# Antibody mutations against a peptide asparagine amidase

The target is peptide-N(4)-(N-acetyl-beta-glucosaminyl)asparagine amidase-like isoform X1, from Pentapetalae.

Target sequence: MYKVSDNQKHKLAAYELMSANDAPETDPMDWVLEGSNDGGSTWHLLDERISQMFDDRFQRRTFKVASIDLLSDLFRFRFLAVRDVNSTSRSQIGSIDFYSASS

Starting antibody Fv, numbered sequentially along its heavy (H:) and light (L:) chains: VH: QVQLVQSGAEVKKPGASVKVSCKASGYTSDIGNMNWMRQAPGQGLEWMGWIHLADEATKYADKFQGRVTFTLDTSISTAYMELSRLRSDDTAVYYCARPVRIEFGFDYWGQGTLVTVSS VL: DVVMTQSPLSLPVTLGQPASISCRSSQSLLRGEDDYMLHWYLQKPGQSPQLLIYKASNRFSGVPDRFSGSGSGTDFTLKISRVEAEDVGVYYCMQMVQYPFTFGQGTKLEIK

All structures and binding outcomes here are computed predictions, and none has been measured.

## H:His52Gln

Does H:His52Gln disrupt association with the target? Yes, predicted association suffers. In CDR-H2, the histidine lies against target Arg49 and hydrogen-bonds to Asp47, Arg49 and the Glu48 backbone. The mutant cannot be placed reliably, so we can only infer that the ring is missed.

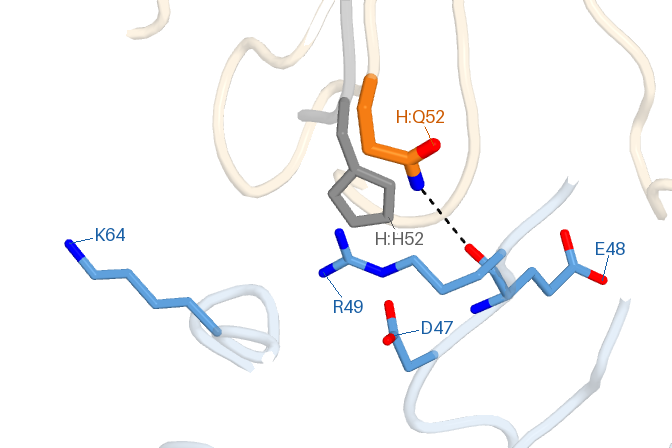
H:His52Gln, with the old side chain gray, the new one orange, and target Asp47, Glu48, Arg49 and Lys64 blue. Dashes in these pictures mark polar contacts in a single prediction; the text follows the consensus of the predictions, so the two can differ.

## H:Ala54Trp

Where does H:Ala54Trp stand relative to the starting design? Far behind in predicted binding. This CDR-H2 alanine nestles against target Val65 and Ala66. The mutant yields no trustworthy structure, but tryptophan is probably too large for the space.

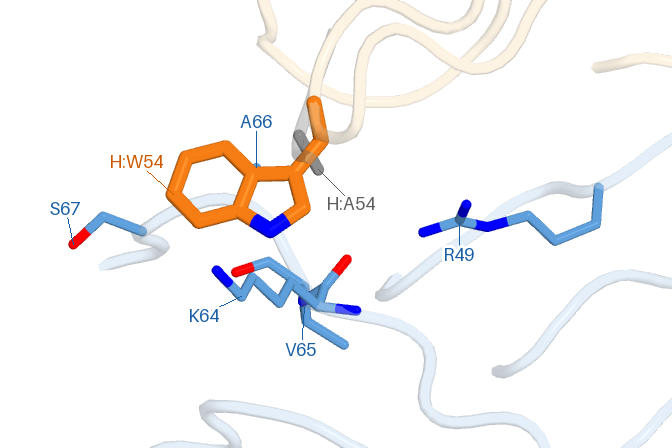
H:Ala54Trp with target Lys64, Val65 and Ala66.

## H:Ala57Gln

Is H:Ala57Gln harmful or helpful to the complex? Helpful, the prediction says. Alanine at this CDR-H2 position makes no lasting contact, whereas glutamine reaches target Gln52 with a hydrogen bond, a likely source of the gain. This mutant becomes the best design so far.

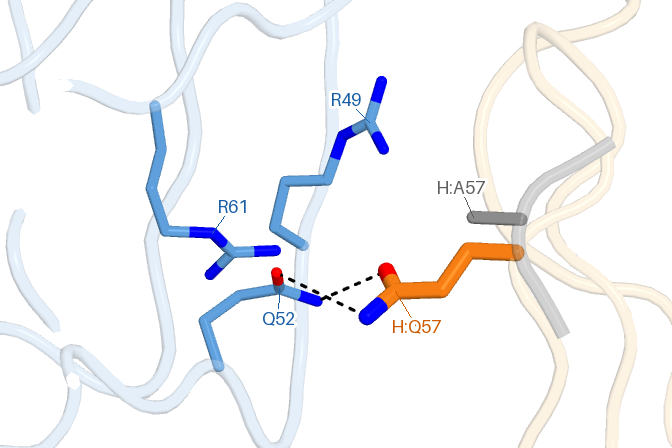
H:Ala57Gln with target Arg49, Gln52 and Arg61.

## H:His52Tyr

Is H:His52Tyr a gain-of-affinity mutation? No, predicted affinity is about the same. Tyrosine still lies against target Arg49 but trades histidine's hydrogen bonds for bonding to the Ile50 backbone. Nearby, H:Asp55 gains a hydrogen bond to the target's Lys64 backbone, while H:Trp50 loses its packing against Ile50. The changes may cancel, and histidine stays.

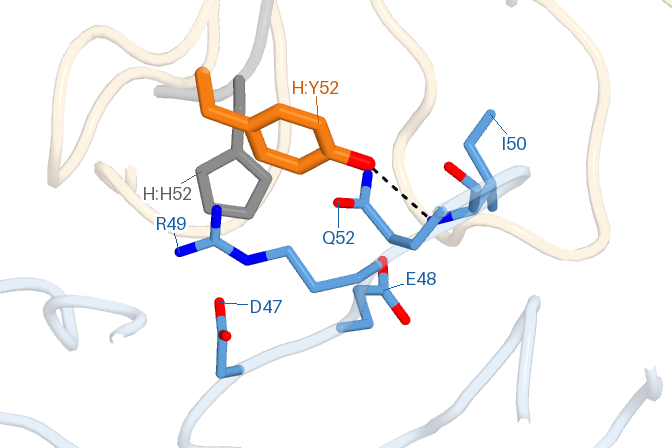
H:His52Tyr with target Asp47, Glu48, Arg49 and Ile50.

## L:Tyr99Leu

Does L:Tyr99Leu disrupt association? No, it is predicted to promote it. Both side chains rest against target Ser51 from CDR-L3. Elsewhere, H:Ile31 gains contact with target Glu48, and H:Glu103 loses contact with target Leu80. These shifts do not clearly explain the improvement, but leucine is carried forward alongside H:Gln57.

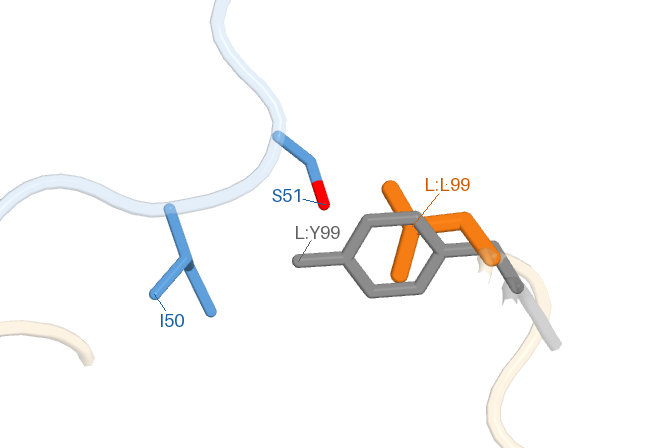
L:Tyr99Leu with target Ile50 and Ser51.

## L:Gly32Phe

Where would you place L:Gly32Phe against the best design so far? About level in modelled binding. The CDR-L1 glycine only grazes target Leu80, while phenylalanine spreads across Phe79 through Val82, Val85, Ser89 and Arg90. However, L:Phe101 comes away from target Ile50, which may offset the broader contact. We keep glycine.

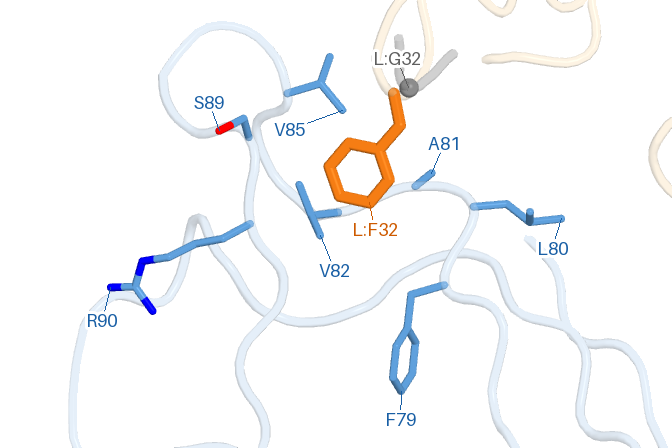
L:Gly32Phe with target Phe79 through Val82, Val85, Ser89 and Arg90.

## L:Arg31Met

Does L:Arg31Met help or harm the complex? It harms predicted binding. This CDR-L1 arginine covers target Leu80 and Ala81, and methionine retains only Leu80. Losing Ala81, along with a polar tip near target Asp30, plausibly outweighs a new salt bridge between H:Arg101 and target Glu34.

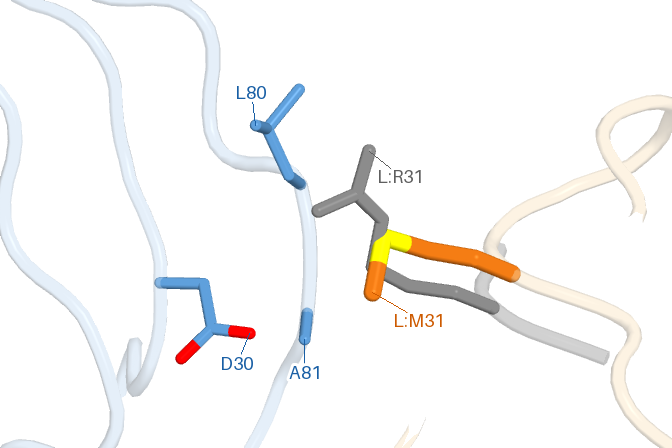
L:Arg31Met with target Asp30, Leu80 and Ala81.

## H:Trp50Lys

Does H:Trp50Lys raise affinity? No, computed affinity falls. The CDR-H2 tryptophan lightly brushes target Ile50 and Gln52, and lysine brushes only Ile50. H:Ile31 also loses contact with target Glu48. Such faint contacts explain little, though a charged amine may be a poor neighbour for the target's nonpolar Ile50.

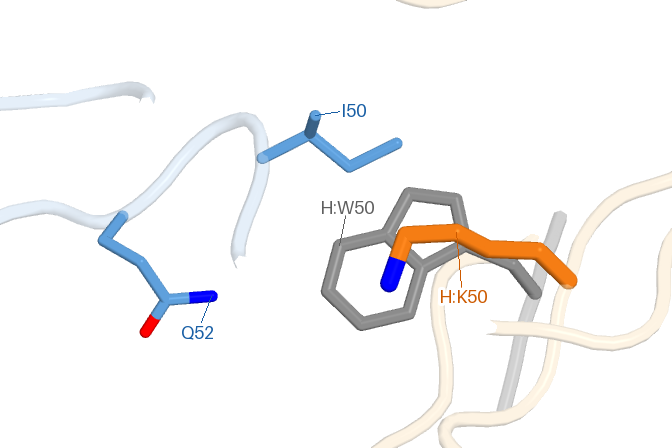
H:Trp50Lys with target Ile50 and Gln52.

## H:Arg101Tyr

Does H:Arg101Tyr disrupt association? No, predicted association is essentially unaffected. The CDR-H3 arginine forms a salt bridge with target Glu48 but sits near the positive Arg78. Tyrosine gives up both attraction and repulsion, keeps contact with target Leu45, meets Val32 and hydrogen-bonds to Glu34. The exchange appears even, so arginine remains.

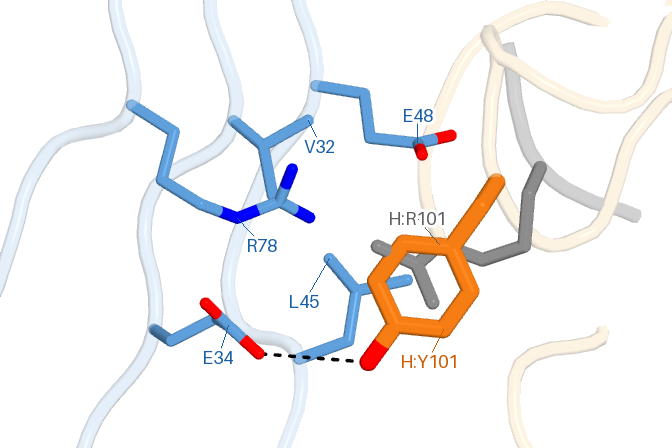
H:Arg101Tyr with target Val32, Glu34, Leu45, Glu48 and Arg78.

## L:Arg31Tyr

Can you tell me where L:Arg31Tyr stands? Roughly level with the best design so far in predicted binding. Like arginine, tyrosine covers target Leu80 and Ala81, and it also hydrogen-bonds to Asp30. Meanwhile, H:Arg101 switches its salt bridge from target Glu48 to Glu34. Reach and a polar tip may be what methionine lacks, but tyrosine earns no place over arginine.

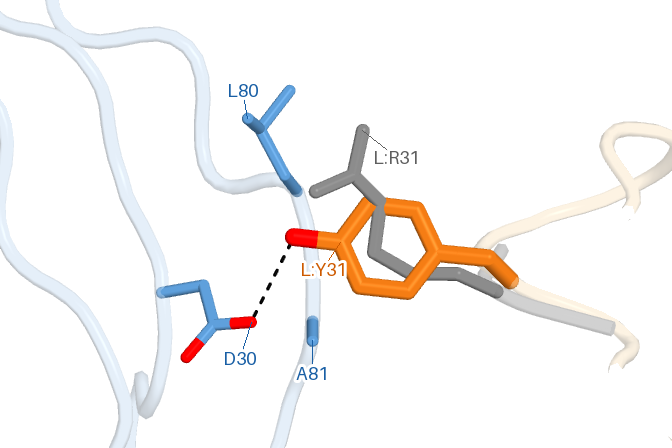
L:Arg31Tyr with target Asp30, Leu80 and Ala81.

## H:Ile102Tyr

Is H:Ile102Tyr harmful or helpful? Neither, as modelled. Both CDR-H3 residues contact target Glu48 and Ile50 and hydrogen-bond to Glu48 through their own backbone. Tyrosine loses target Val32 and Leu80, suggesting that the shared contacts matter more. Isoleucine stays.

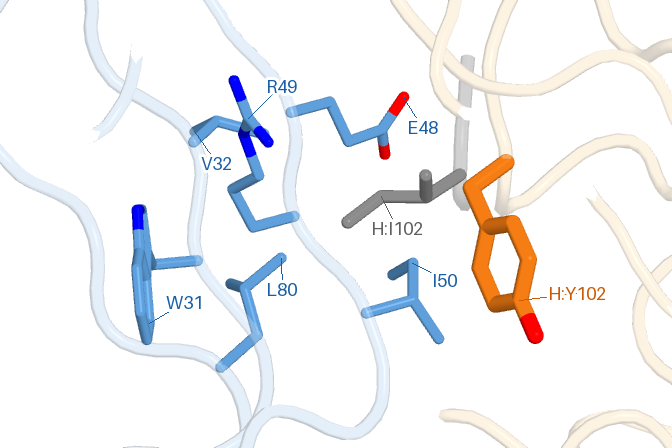
H:Ile102Tyr with target Val32, Glu48, Ile50 and Leu80.

## H:Asp30Trp

Is H:Asp30Trp a gain-of-affinity mutation? No, expected affinity hardly moves. Aspartate and tryptophan both merely skim target Ala66 from CDR-H1. The large ring apparently finds little surface to bury, and we leave it aside.

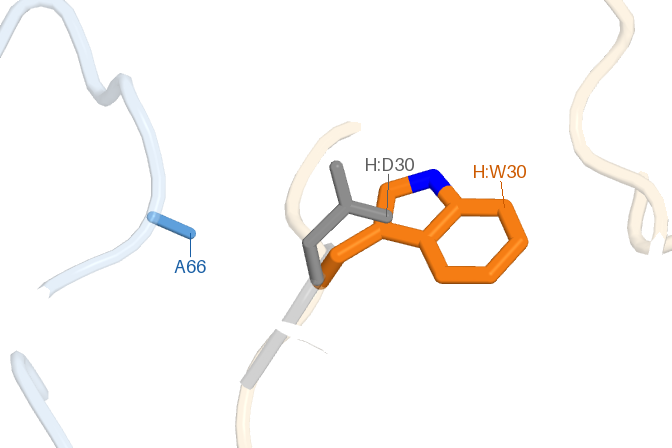
H:Asp30Trp with target Ala66.

## H:His52Tyr alongside L:Leu99

With L:Leu99 now present, does H:His52Tyr disrupt association? No, predicted association improves, giving a new best design so far. As before, tyrosine keeps a ring against target Arg49 and replaces histidine's hydrogen bonds with bonding to the Ile50 backbone. H:Glu103 no longer sits near the like-charged target Glu48, which may help, although H:Ile102 loses target Val32 and Leu80. The contacts do not settle why the outcome differs, but a mutation's value can evidently depend on its background.

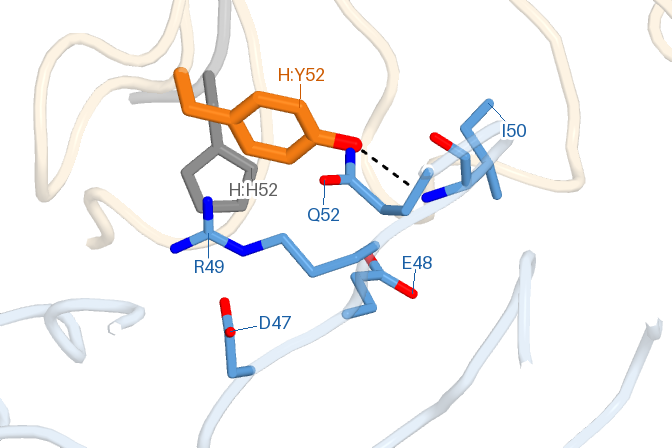
H:His52Tyr with target Asp47, Glu48, Arg49 and Ile50.

## L:Asp34Asn

Where does L:Asp34Asn stand against the best design so far? About level in computed binding. Neither residue makes lasting contact with the target from this CDR-L1 position, so the charge probably matters little. We retain aspartate.

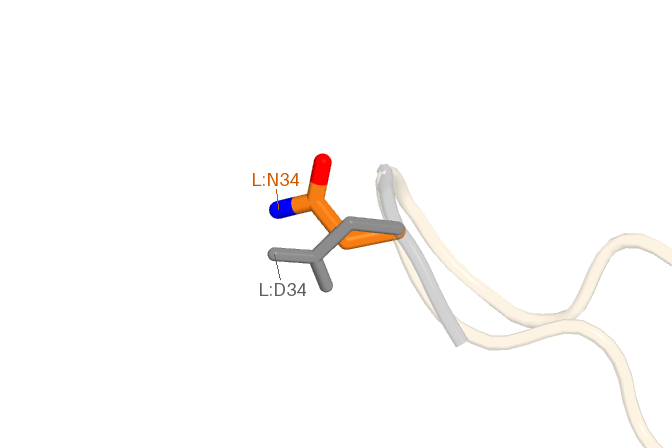
L:Asp34Asn, with no target residue near enough to show.

## L:Gly32Ala

Is L:Gly32Ala helpful or harmful? It is predicted to be roughly neutral. Glycine grazes target Leu80, and alanine adds only a light touch on Val85. H:Trp50 gains target Ser51 while L:Phe101 loses target Ile50. With neither a small nor a large addition paying off, glycine remains.

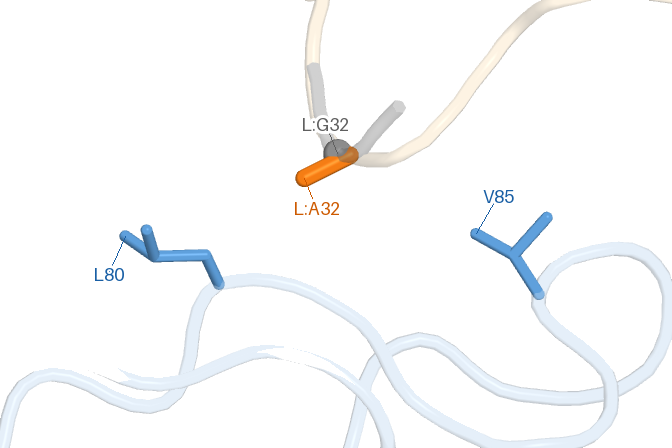
L:Gly32Ala with target Leu80 and Val85.

## L:Phe101Gln

Does L:Phe101Gln increase affinity? No, modelled affinity is much the same. The CDR-L3 phenylalanine rests on target Ile50, which glutamine scarcely reaches. New contact between H:Trp50 and target Ser51 may compensate, or the ring may contribute little. Phenylalanine stays.

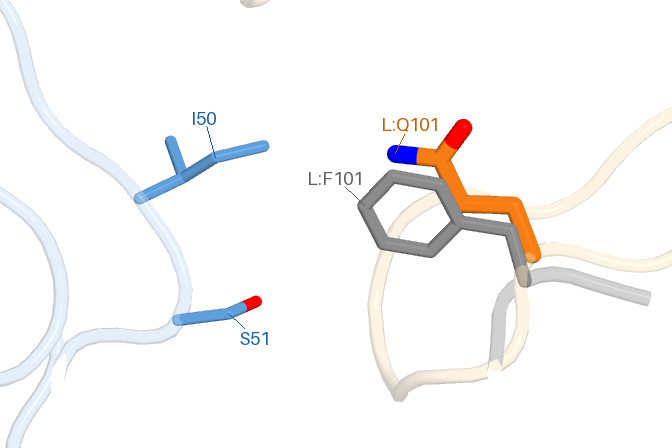
L:Phe101Gln with target Ile50 and Ser51.

## H:Asp30Thr

Does H:Asp30Thr disrupt association? No, predicted association holds about steady. Threonine skims target Ala66, as aspartate does, and also Ser67, while H:Ala54 loses its contact with Ala66. As with tryptophan, the position seems too peripheral to matter, and the mutation is not kept.

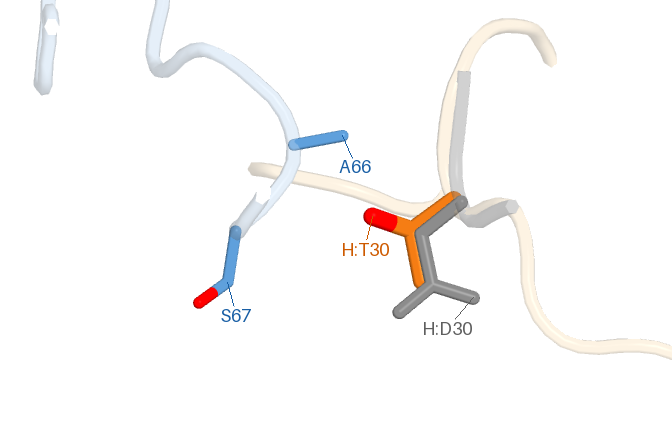
H:Asp30Thr with target Ala66 and Ser67.

## H:His52Tyr, H:Ala57Gln and L:Tyr99Leu together

The best design overall carries these three mutations. Its complex is modelled with confidence, and its predicted binding is far better than that of the start.

Final sequence: VH: QVQLVQSGAEVKKPGASVKVSCKASGYTSDIGNMNWMRQAPGQGLEWMGWIYLADEQTKYADKFQGRVTFTLDTSISTAYMELSRLRSDDTAVYYCARPVRIEFGFDYWGQGTLVTVSS VL: DVVMTQSPLSLPVTLGQPASISCRSSQSLLRGEDDYMLHWYLQKPGQSPQLLIYKASNRFSGVPDRFSGSGSGTDFTLKISRVEAEDVGVYYCMQMVQLPFTFGQGTKLEIK

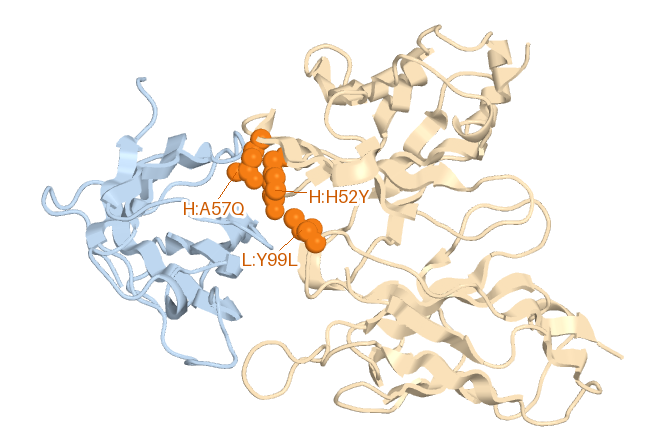
The final complex, with the target pale blue, the binder pale orange, and side chains that differ from the start as orange spheres.

So what does this target want from a binder? The predictions favor a heavy-chain grip on its stretch from Leu45 to Gln52. That means a ring at H:52 against target Arg49, preferably tyrosine once L:Leu99 is present, and a polar side chain at H:57 long enough to reach target Gln52. Nonpolar H:Ile31, H:Trp50 and H:Ile102 line the same stretch, while H:Asp55 and H:Arg101 pair with target Arg49 and Glu48, respectively. Tyrosine serves about equally well at H:101 or H:102.

On the light chain, the predictions favor leucine over tyrosine at L:99, beside target Ser51, and a long, polar-tipped residue at L:31 spanning target Asp30, Leu80 and Ala81.

They argue most strongly against tryptophan's bulk at H:54, where alanine fits against target Val65 and Ala66, and also against glutamine at H:52, lysine at H:50 and methionine at L:31. The changes tried at H:30, L:32, L:34 and L:101 bring no predicted gain, even where the contact grows broader.